A helical minibinder against the putative mutator protein MutT4

The binder covers a patch of strands and loops on the putative mutator protein MutT4 from Eubacteriales, reaching from the target's N-terminal segment to the start of a helix near its C-terminus. All structures and binding outcomes here are computed predictions, and none has been measured.

Target sequence: MKRIYPTRPIVAASPMVLWSGKVLLVRRRLEPSSGMWSFPGGVIELGETARDTAAREAFEECGIKIKVCELLGNVDSIFHDEKNQVMFHYVILVFRSEYLSGDIHNCDEHEETRWMPLSATGNYKLTRTASLALNWCGAISS

Starting binder sequence: GEEERRELRERFQAMLGGLQKLAESADPQEAEEARKFSAILEELRAEFERRAKTPEDIREILERLEEVALSMFMMFMF

Backbone model:
């Protein structure tokens, strides 16, 4: 799958996983290092529902099982180059989700995985998707 | 070939121009990330112009560009 200058929009799903006044966030191991916190998540594989993707990614990336609840909304992430060609086009579905079981752990793709108090998220760099979704639930303002 | 090099050069220029516009975003996080990626792409473009003499050199540059693209994807998408 081509992630830059794709031939079609790429659809992804992320769970916003809540537990005890906290949200599950990951800080991905990226080059360059960003310091940004995001939800777990990934591209919807052929034959999966978006809900299946959200659950699968939470387990694969963070080691937990979740209940995937309502769709909170989608983020359209579209970016053009100077010649007005589409560099990125993603549609990211974000589901409110509840922790069920498992101990969080880092996969190799993360620098850190954390249950972050909702009241503290404003002190951290959040990706646009995480920031928007938390705002949809009013979590950032509290 | 020569046409492939020209196309890659034009692609670098277009990507950097797009990132420069993003660096002017009112969102400070988007602007900061755009500047970081711009710096990396500028270094990669300079290496391409200076060193990309063989097909193997060009493939290495393209592989590194794909790695930057993955980082941009993860940073901007999630």
């Amino acid at each position: 799958m081509k992630r830059i200058y794709p031939t079609r929009p790429i659809v992804a799903a992320s769970p916003m996983v809540l537990w005890s006044g906290k949200v599950l966030l990951v800080r991905r191991r990226l080059e360059p290092s960003s310091g940004m916190w995001s939800f777990p998540g990934g591209v919807i594989e052929l034959g999966e529902t978006a809900r299946d993707t959200a659950a699968r990614e939470a387990f694969e990336e963070c080691g937990i099982k979740i209940k995937v609840c309502e769709l909170l909304g989608n983020v359209d992430s579209i970016f053009h180059d100077e010649k007005n060609q589409v560099m990125f086009h993603y549609v990211i579905l974000v589901f409110r989700s509840e922790y069920l079981s498992g101990d969080i752990h880092n996969c190799d793709e993360h620098e850190e995985t954390r249950w972050m108090p909702l009241s503290a998220t404003g002190n951290y760099k959040l990706t646009r998707t995480a920031s928007l979704a938390l705002n949809w639930c009013g979590a950032i303002s509290s | 070939g020569e046409e492939e090099r020209r196309e890659l050069r034009e692609r670098f220029q277009a990507m950097l121009g797009g990132l420069q516009k993003l660096a002017e975003s009112a969102d400070p996080q988007e602007a900061e990330e755009a500047r970081k990626f711009s710096a990396i792409l500028e270094e990669l473009r300079a290496e391409f112009e200076r060193r990309a003499k063989t097909p193997e050199d060009i493939r290495e540059i393209l592989e590194r560009l794909e790695e930057v693209a993955l980082s941009m994807f993860m940073m901007f998408m999630f």

The binder has 78 residues in three helices. Helix 1 lies against target Y5 and F79, helix 2 against target P32, and helix 3 and the tail run past target F88 and Y90 to T129. Each mutant is compared with the parent sequence, meaning the best design up to that point. Residues are the binder's unless marked as the target's.

Mutant 1. The binder bearing A14R is predicted to underperform the parent sequence. In helix 1, A14 rests against target D81 and K83 and forms a backbone hydrogen bond with target E82. Arginine instead reaches target Y5 and Q85, the binder shifts, and R11 and M15 both leave target Y5. The long side chain probably fits poorly against this loop, and the change is dropped.

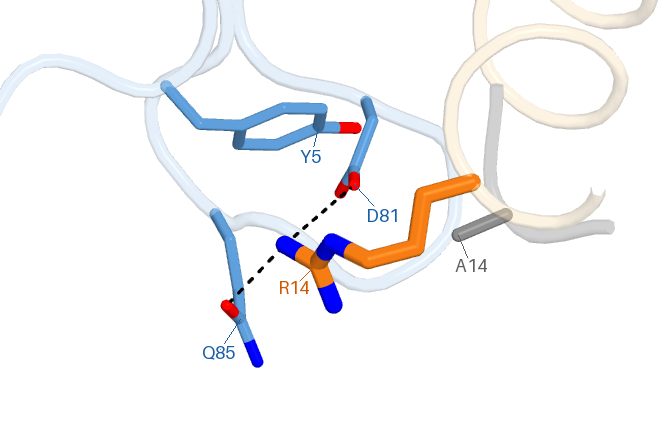
A14R near target Y5, D81 and Q85, with the old binder laid onto the new pose, the old side chain gray, the new one orange and target residues blue. Throughout, dashed lines are the polar contacts of just the one model drawn; the discussion ignores those that don't recur across predictions.

Mutant 2. The predicted affinity conferred by R11W, E30K and L70P trails that of the parent sequence. The original residues contact target Y5, R128 and R3, respectively, but the mutant cannot be placed reliably, so its contacts are unknown. Proline may disrupt helix 3, and lysine reverses the charge that paired with target R128. No single change can be blamed, and none is kept.

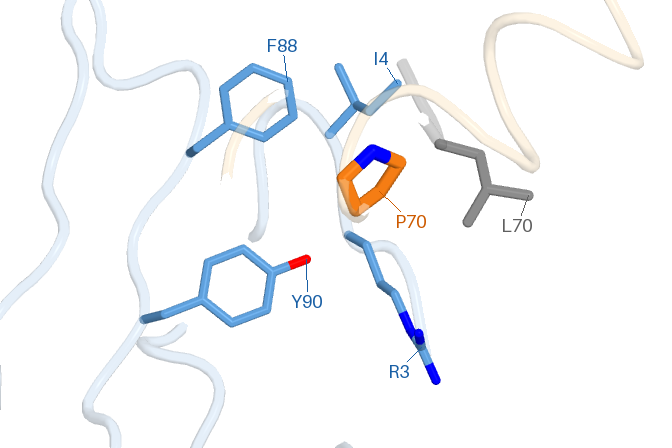
L70P with target R3, I4, F88 and Y90.

Mutant 3. The Q13N and Q29M changes are predicted to spare affinity for the target. Position 13 only grazes target E82 with either side chain. In the loop after helix 1, methionine keeps the glutamine's contact with target M36 and adds target K125, while E30 loses its salt bridge to target R128. Gain and loss may cancel, and the parent sequence stands.

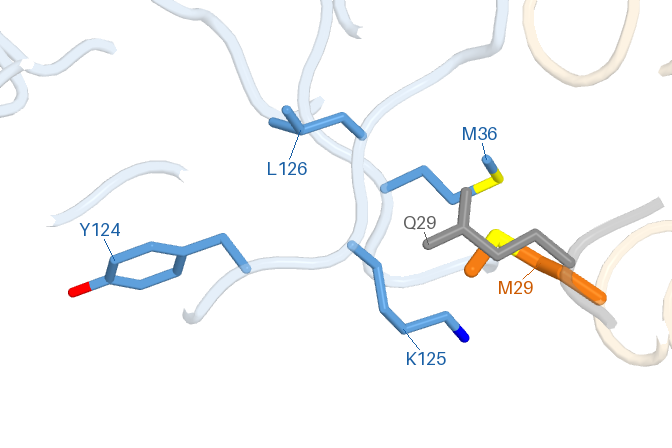
Q29M with target M36, Y124, K125 and L126.

Mutant 4. As far as predicted binding goes, L70Y is beneficial. This helix 3 position lies against target R3 before and after, and an aromatic ring may offer the arginine a broader surface than leucine does. Nearby packing also adjusts, with L65 reaching target I4 and F78 trading target A12 for P40. L70Y enters the parent sequence.

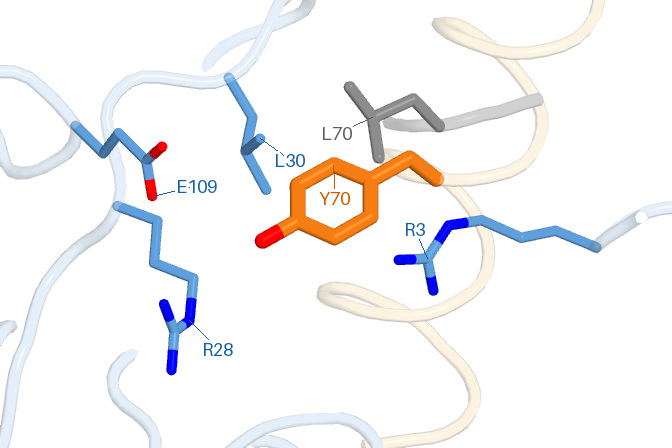
L70Y with target R3, R28, L30 and E109.

Mutant 5. The binder bearing Q29S and E30Y is predicted to outperform the parent sequence by a wide margin. In the parent, Q29 lies on target M36 and hydrogen-bonds to the backbone of target L126, while E30 hardly reaches target R128. Now serine recedes, and Y30 takes over both of the glutamine's contacts and also lies along target K125. Tyrosine plausibly suits the site by combining a nonpolar ring with a hydroxyl. The binder shifts, and K21, E33 and E67 form salt bridges to target E82, K125 and R3, respectively. The two changes share the credit and are carried forward.

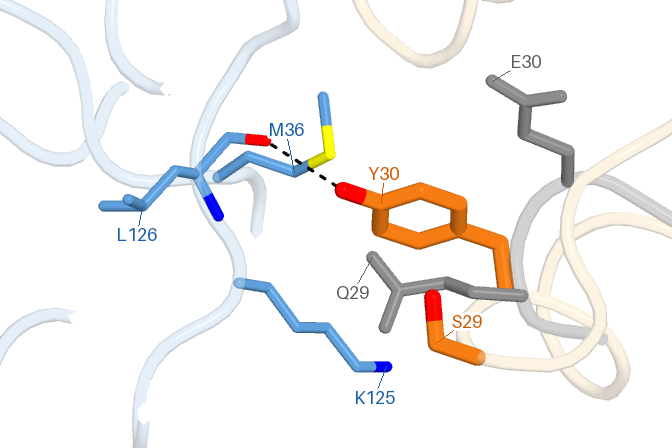
E30Y and Q29S with target M36, K125 and L126, the old binder laid onto the new pose.

Mutant 6. The modelled affinity conferred by M15W and M77D falls short of the parent sequence's. Tryptophan keeps the methionine's contacts with target I4 and Y5 but loses target M87, and neighboring A14 comes off the target's D81–K83 loop. At the end of helix 3, aspartate gains a salt bridge to target R128 and backbone hydrogen bonds to target T129. Disturbing helix 1 may outweigh these gains, though the changes are not separated. Both are dropped.

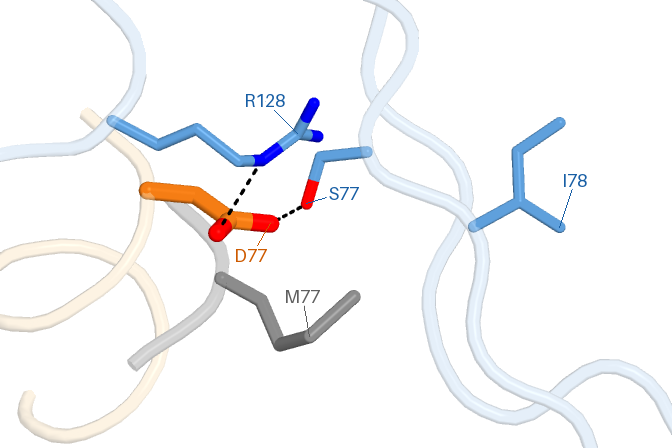
M77D with target S77, I78 and R128.

Mutant 7. The I40E and M77F changes are expected to compromise affinity. I40 in helix 2 covers target P32, whereas glutamate scarcely meets it and is a poor chemical match for a proline ring. F77 gives up the methionine's backbone hydrogen bond to target S77 for contacts with target R128 and T129. Either change could be responsible, and neither is kept.

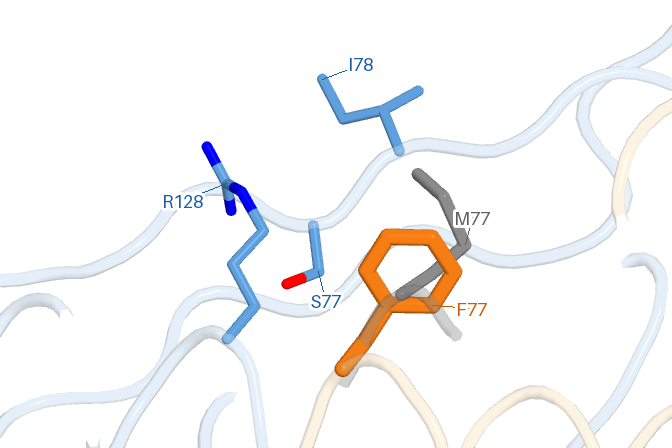
M77F with target S77, I78 and R128.

Mutant 8. For predicted binding, F78V is neutral. Valine at the binder's last position loses the ring's contact with target Y90 but still touches target I92 and keeps the backbone hydrogen bonds to target T129. The large aromatic group therefore seems dispensable. The parent sequence retains F78.

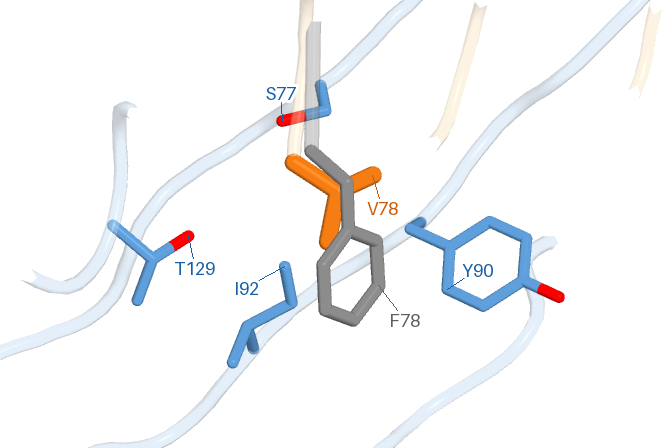
F78V with target S77, Y90, I92 and T129.

Mutant 9. The binder bearing M77F alone is predicted to bind less well than the parent sequence. F77 again turns from target S77 to R128 and T129, and F78 loses its backbone-to-backbone hydrogen bond with target T129. Aspartate also drew position 77 toward these residues, which suggests that methionine leaves the tail better aligned. M77 stays, and this result leaves the cost of I40E in mutant 7 uncertain.

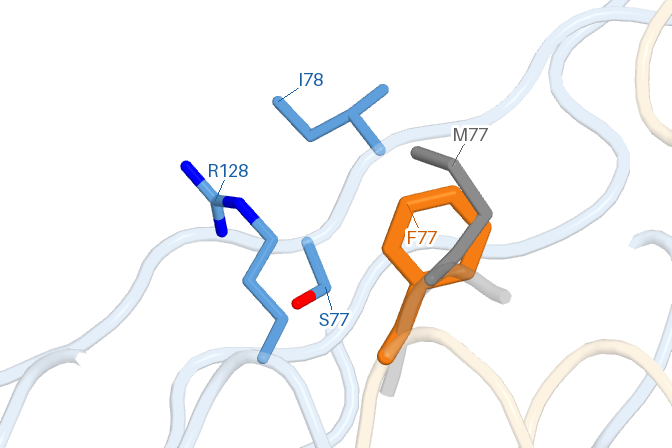
M77F with target S77, I78 and R128.

Mutant 10. The computed affinity conferred by R11K lies far below that of the parent sequence. Both side chains put a positive charge near target K2, and lysine even adds contact with target Y5, so the local contacts do not explain the drop. Farther away, the K21 and E67 salt bridges disappear, as does the Y30 hydrogen bond to target L126. Arginine may help seat the whole binder, and it is retained.

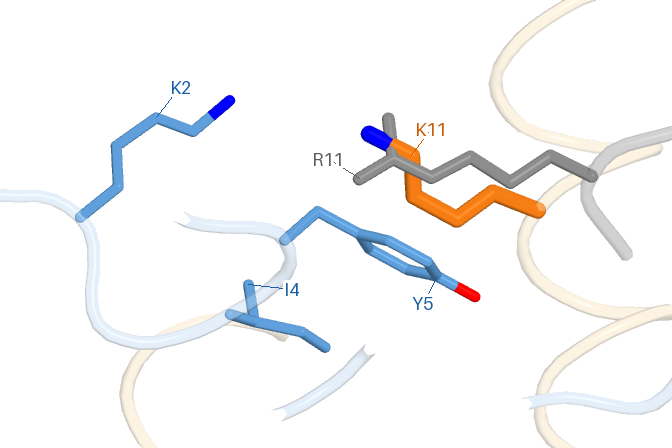
R11K with target K2, I4 and Y5.

Mutant 11. The Y30E and Y70M changes are predicted to compromise affinity severely. Glutamate only brushes target R128, leaving the tyrosine's contacts with target M36, K125 and L126 unfilled now that position 29 is serine. Methionine still meets target R3, but without a ring, and the K21 and E67 salt bridges are lost. The result fits the earlier gains, though it cannot rank the two tyrosines. Both stay.

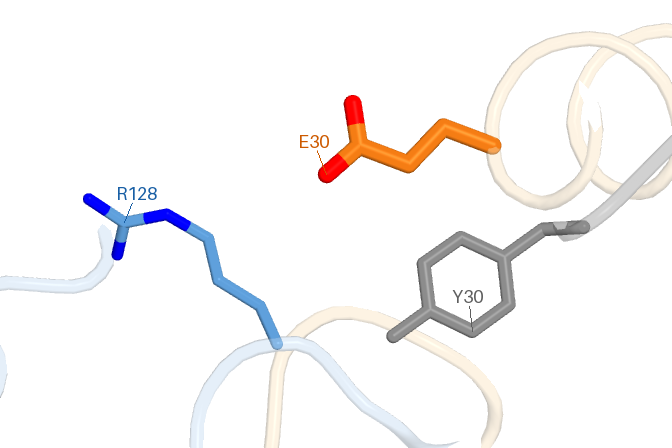
Y30E with target R128, the old binder laid onto the new pose.

Mutant 12. As far as modelled binding goes, G1S is neutral. Neither glycine nor serine at the binder's N-terminus makes lasting contact with the target, which probably accounts for the indifference. The parent sequence is unchanged.

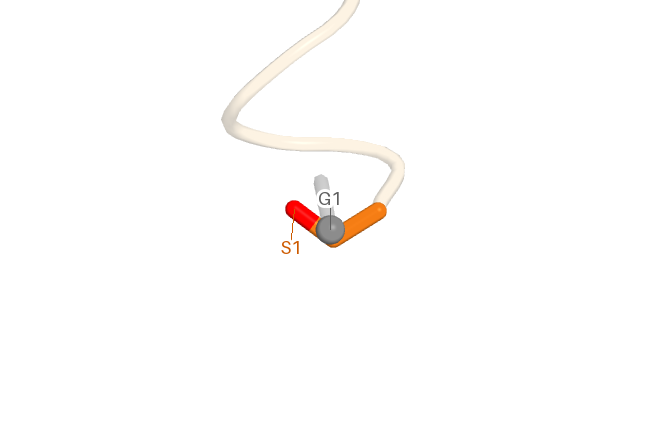
G1S, with no target residue close enough to be drawn.

Mutant 13. The binder bearing L22E, Y30H and M74Q is predicted to fall far behind the parent sequence. The binder shifts, and histidine lands on target F79, abandoning the tyrosine's site. E22 stays against target F79 and gains a hydrogen bond to the backbone of target H80, while Q74 trades packing on target L30 for a backbone hydrogen bond to target R28. These polar contacts seem a poor exchange for nonpolar packing, but the individual costs are unknown. All three changes are dropped.

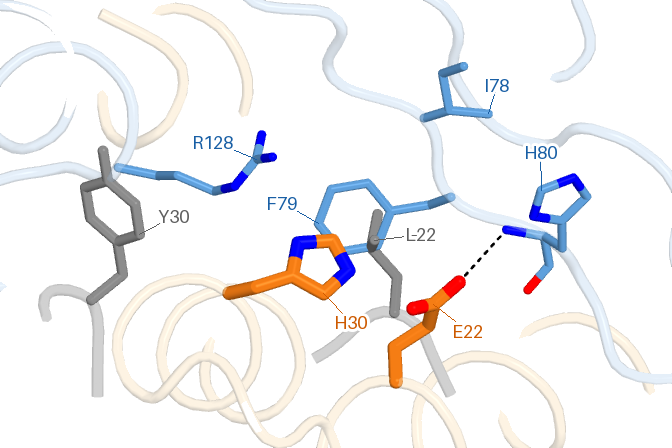
Y30H and L22E with target I78, F79, H80 and R128, the old binder laid onto the new pose.

Mutant 14. The expected affinity conferred by R11M, E66F and Y70Q trails that of the parent sequence by a large margin. M11 removes the like charge near target K2 and touches target Y5, and F66 meets target I4 as the glutamate did. Q70 nearly loses target R3, and the K21 and E67 salt bridges break again. Losing either the arginine or the tyrosine could account for much of this, and the set is discarded.

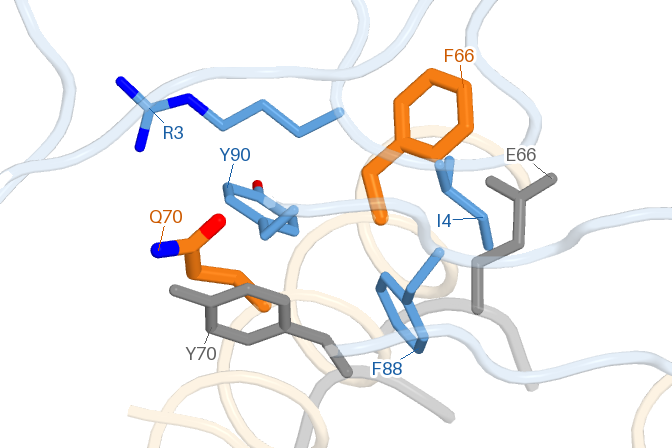
Y70Q and E66F with target R3, I4, F88 and Y90.

Mutant 15. The A14L and F73I changes are predicted to weaken binding. Leucine preserves the alanine's contacts with the target's D81–K83 loop. In helix 3, isoleucine keeps target F88 and Y90 and gains R3, but loses target S77 and F79, which the phenylalanine also spans. The binder shifts and M15 leaves target Y5, as with A14R. Extra bulk at 14, a smaller surface at 73 or both may be at fault, and neither change is kept.

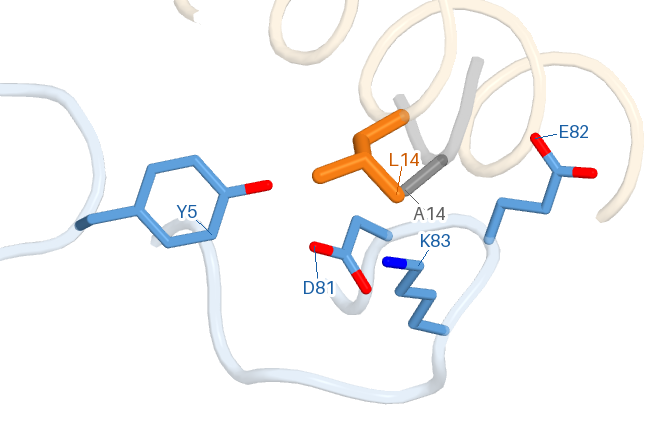
A14L with target Y5, D81, E82 and K83.

Mutant 16. For computed binding, G18A, E67K and F78T together are beneficial. Alanine settles against target F79 and D81 where glycine left a gap, and it may also steady helix 1. K67 gives up the salt bridge to target R3 and finds no regular partner, so that bridge appears dispensable. Threonine, like valine earlier, loses target Y90 but keeps target I92 and the backbone bonds to target T129. G18A is a plausible source of the gain but is not tested alone. All three enter the parent sequence.

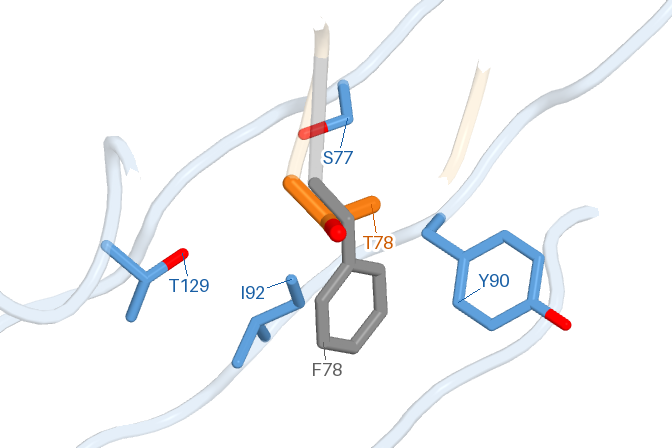
F78T with target S77, Y90, I92 and T129.

Mutant 17. The binder bearing R11M is predicted to underperform the parent sequence badly. Methionine moves from target Y5 to I4, M15 also loses target Y5, and A14 loses its contacts with target E82 and K83. Removing the like charge near target K2 brings no net benefit. Since lysine also fares very poorly, arginine seems to help position the binder through more than charge alone. R11 stays.

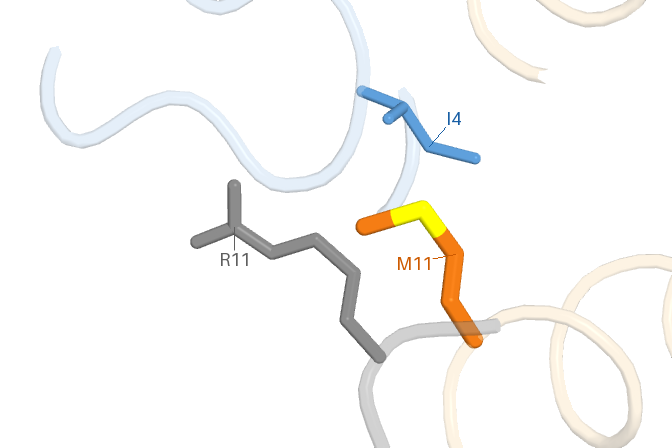
R11M with target I4, the old binder laid onto the new pose.

Mutant 18. The predicted affinity conferred by L19I, F37W and T78Q is lower than that of the parent sequence. I19 keeps target F79 and adds M87, W37 keeps target P32 and adds E31, and Q78 swaps target I92 for Y90 while gaining a backbone bond to target R128. M75 loses target L30. With so many contacts preserved or added, the decline has no clear explanation, and the changes are dropped.

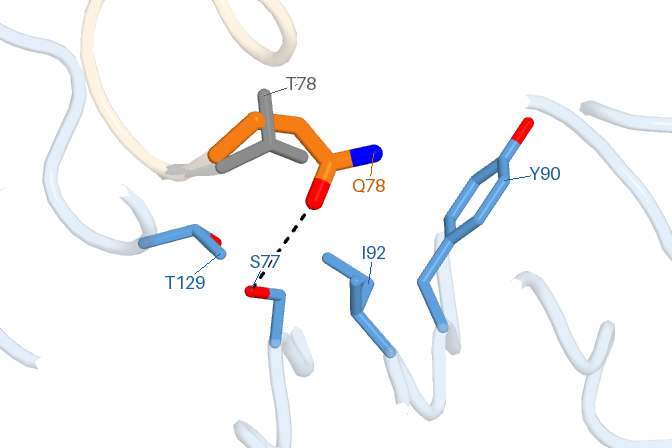
T78Q with target S77, Y90, I92 and T129.

The best design is mutant 16, which differs from the start by G18A, Q29S, E30Y, E67K, L70Y and F78T. It is predicted to bind far better than the starting binder, and its interface is modelled with confidence.

Final binder sequence: GEEERRELRERFQAMLGALQKLAESADPSYAEEARKFSAILEELRAEFERRAKTPEDIREILERLEKVAYSMFMMFMT

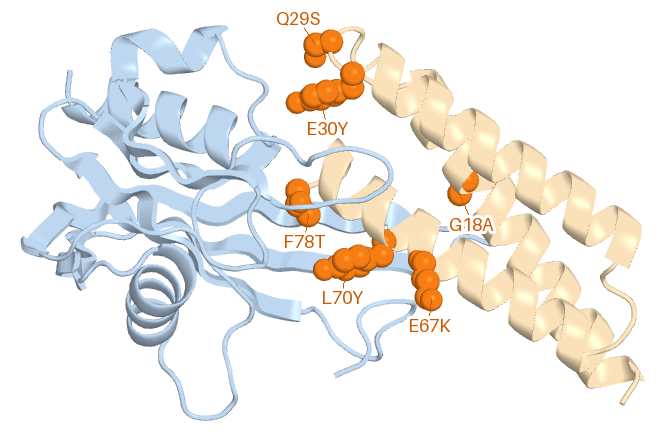
The final complex, with the target pale blue, the binder pale orange and the side chains that differ from the start as orange spheres.

Along the target's Y5 and its F79–K83 stretch, the predictions favor arginine at binder position 11, alanine at 14 and probably 18, and nonpolar M15, L19 and L22, with K21 pairing with target E82. At target M36, K125 and L126, they favor tyrosine at 30, tested together with serine at 29. F37 and I40 cover target P32 in the best design, though neither is varied alone.

In helix 3, the predictions favor tyrosine at 70, which first meets target R3 and lies on target F88 in the final model. The best design also keeps F73 across the target's strands, M74 and M75 on target L30, and methionine at 77. Position 78 accepts valine or threonine, with its backbone bonded to target T129 and its side chain on target I92.

The predictions argue most directly against lysine or methionine at 11, arginine at 14 and phenylalanine at 77. Every combination that replaces either tyrosine is also predicted to bind much worse. An added salt bridge or hydrogen bond is not enough reason to keep a change, since several mutants gain one while losing contacts elsewhere and falling in predicted affinity.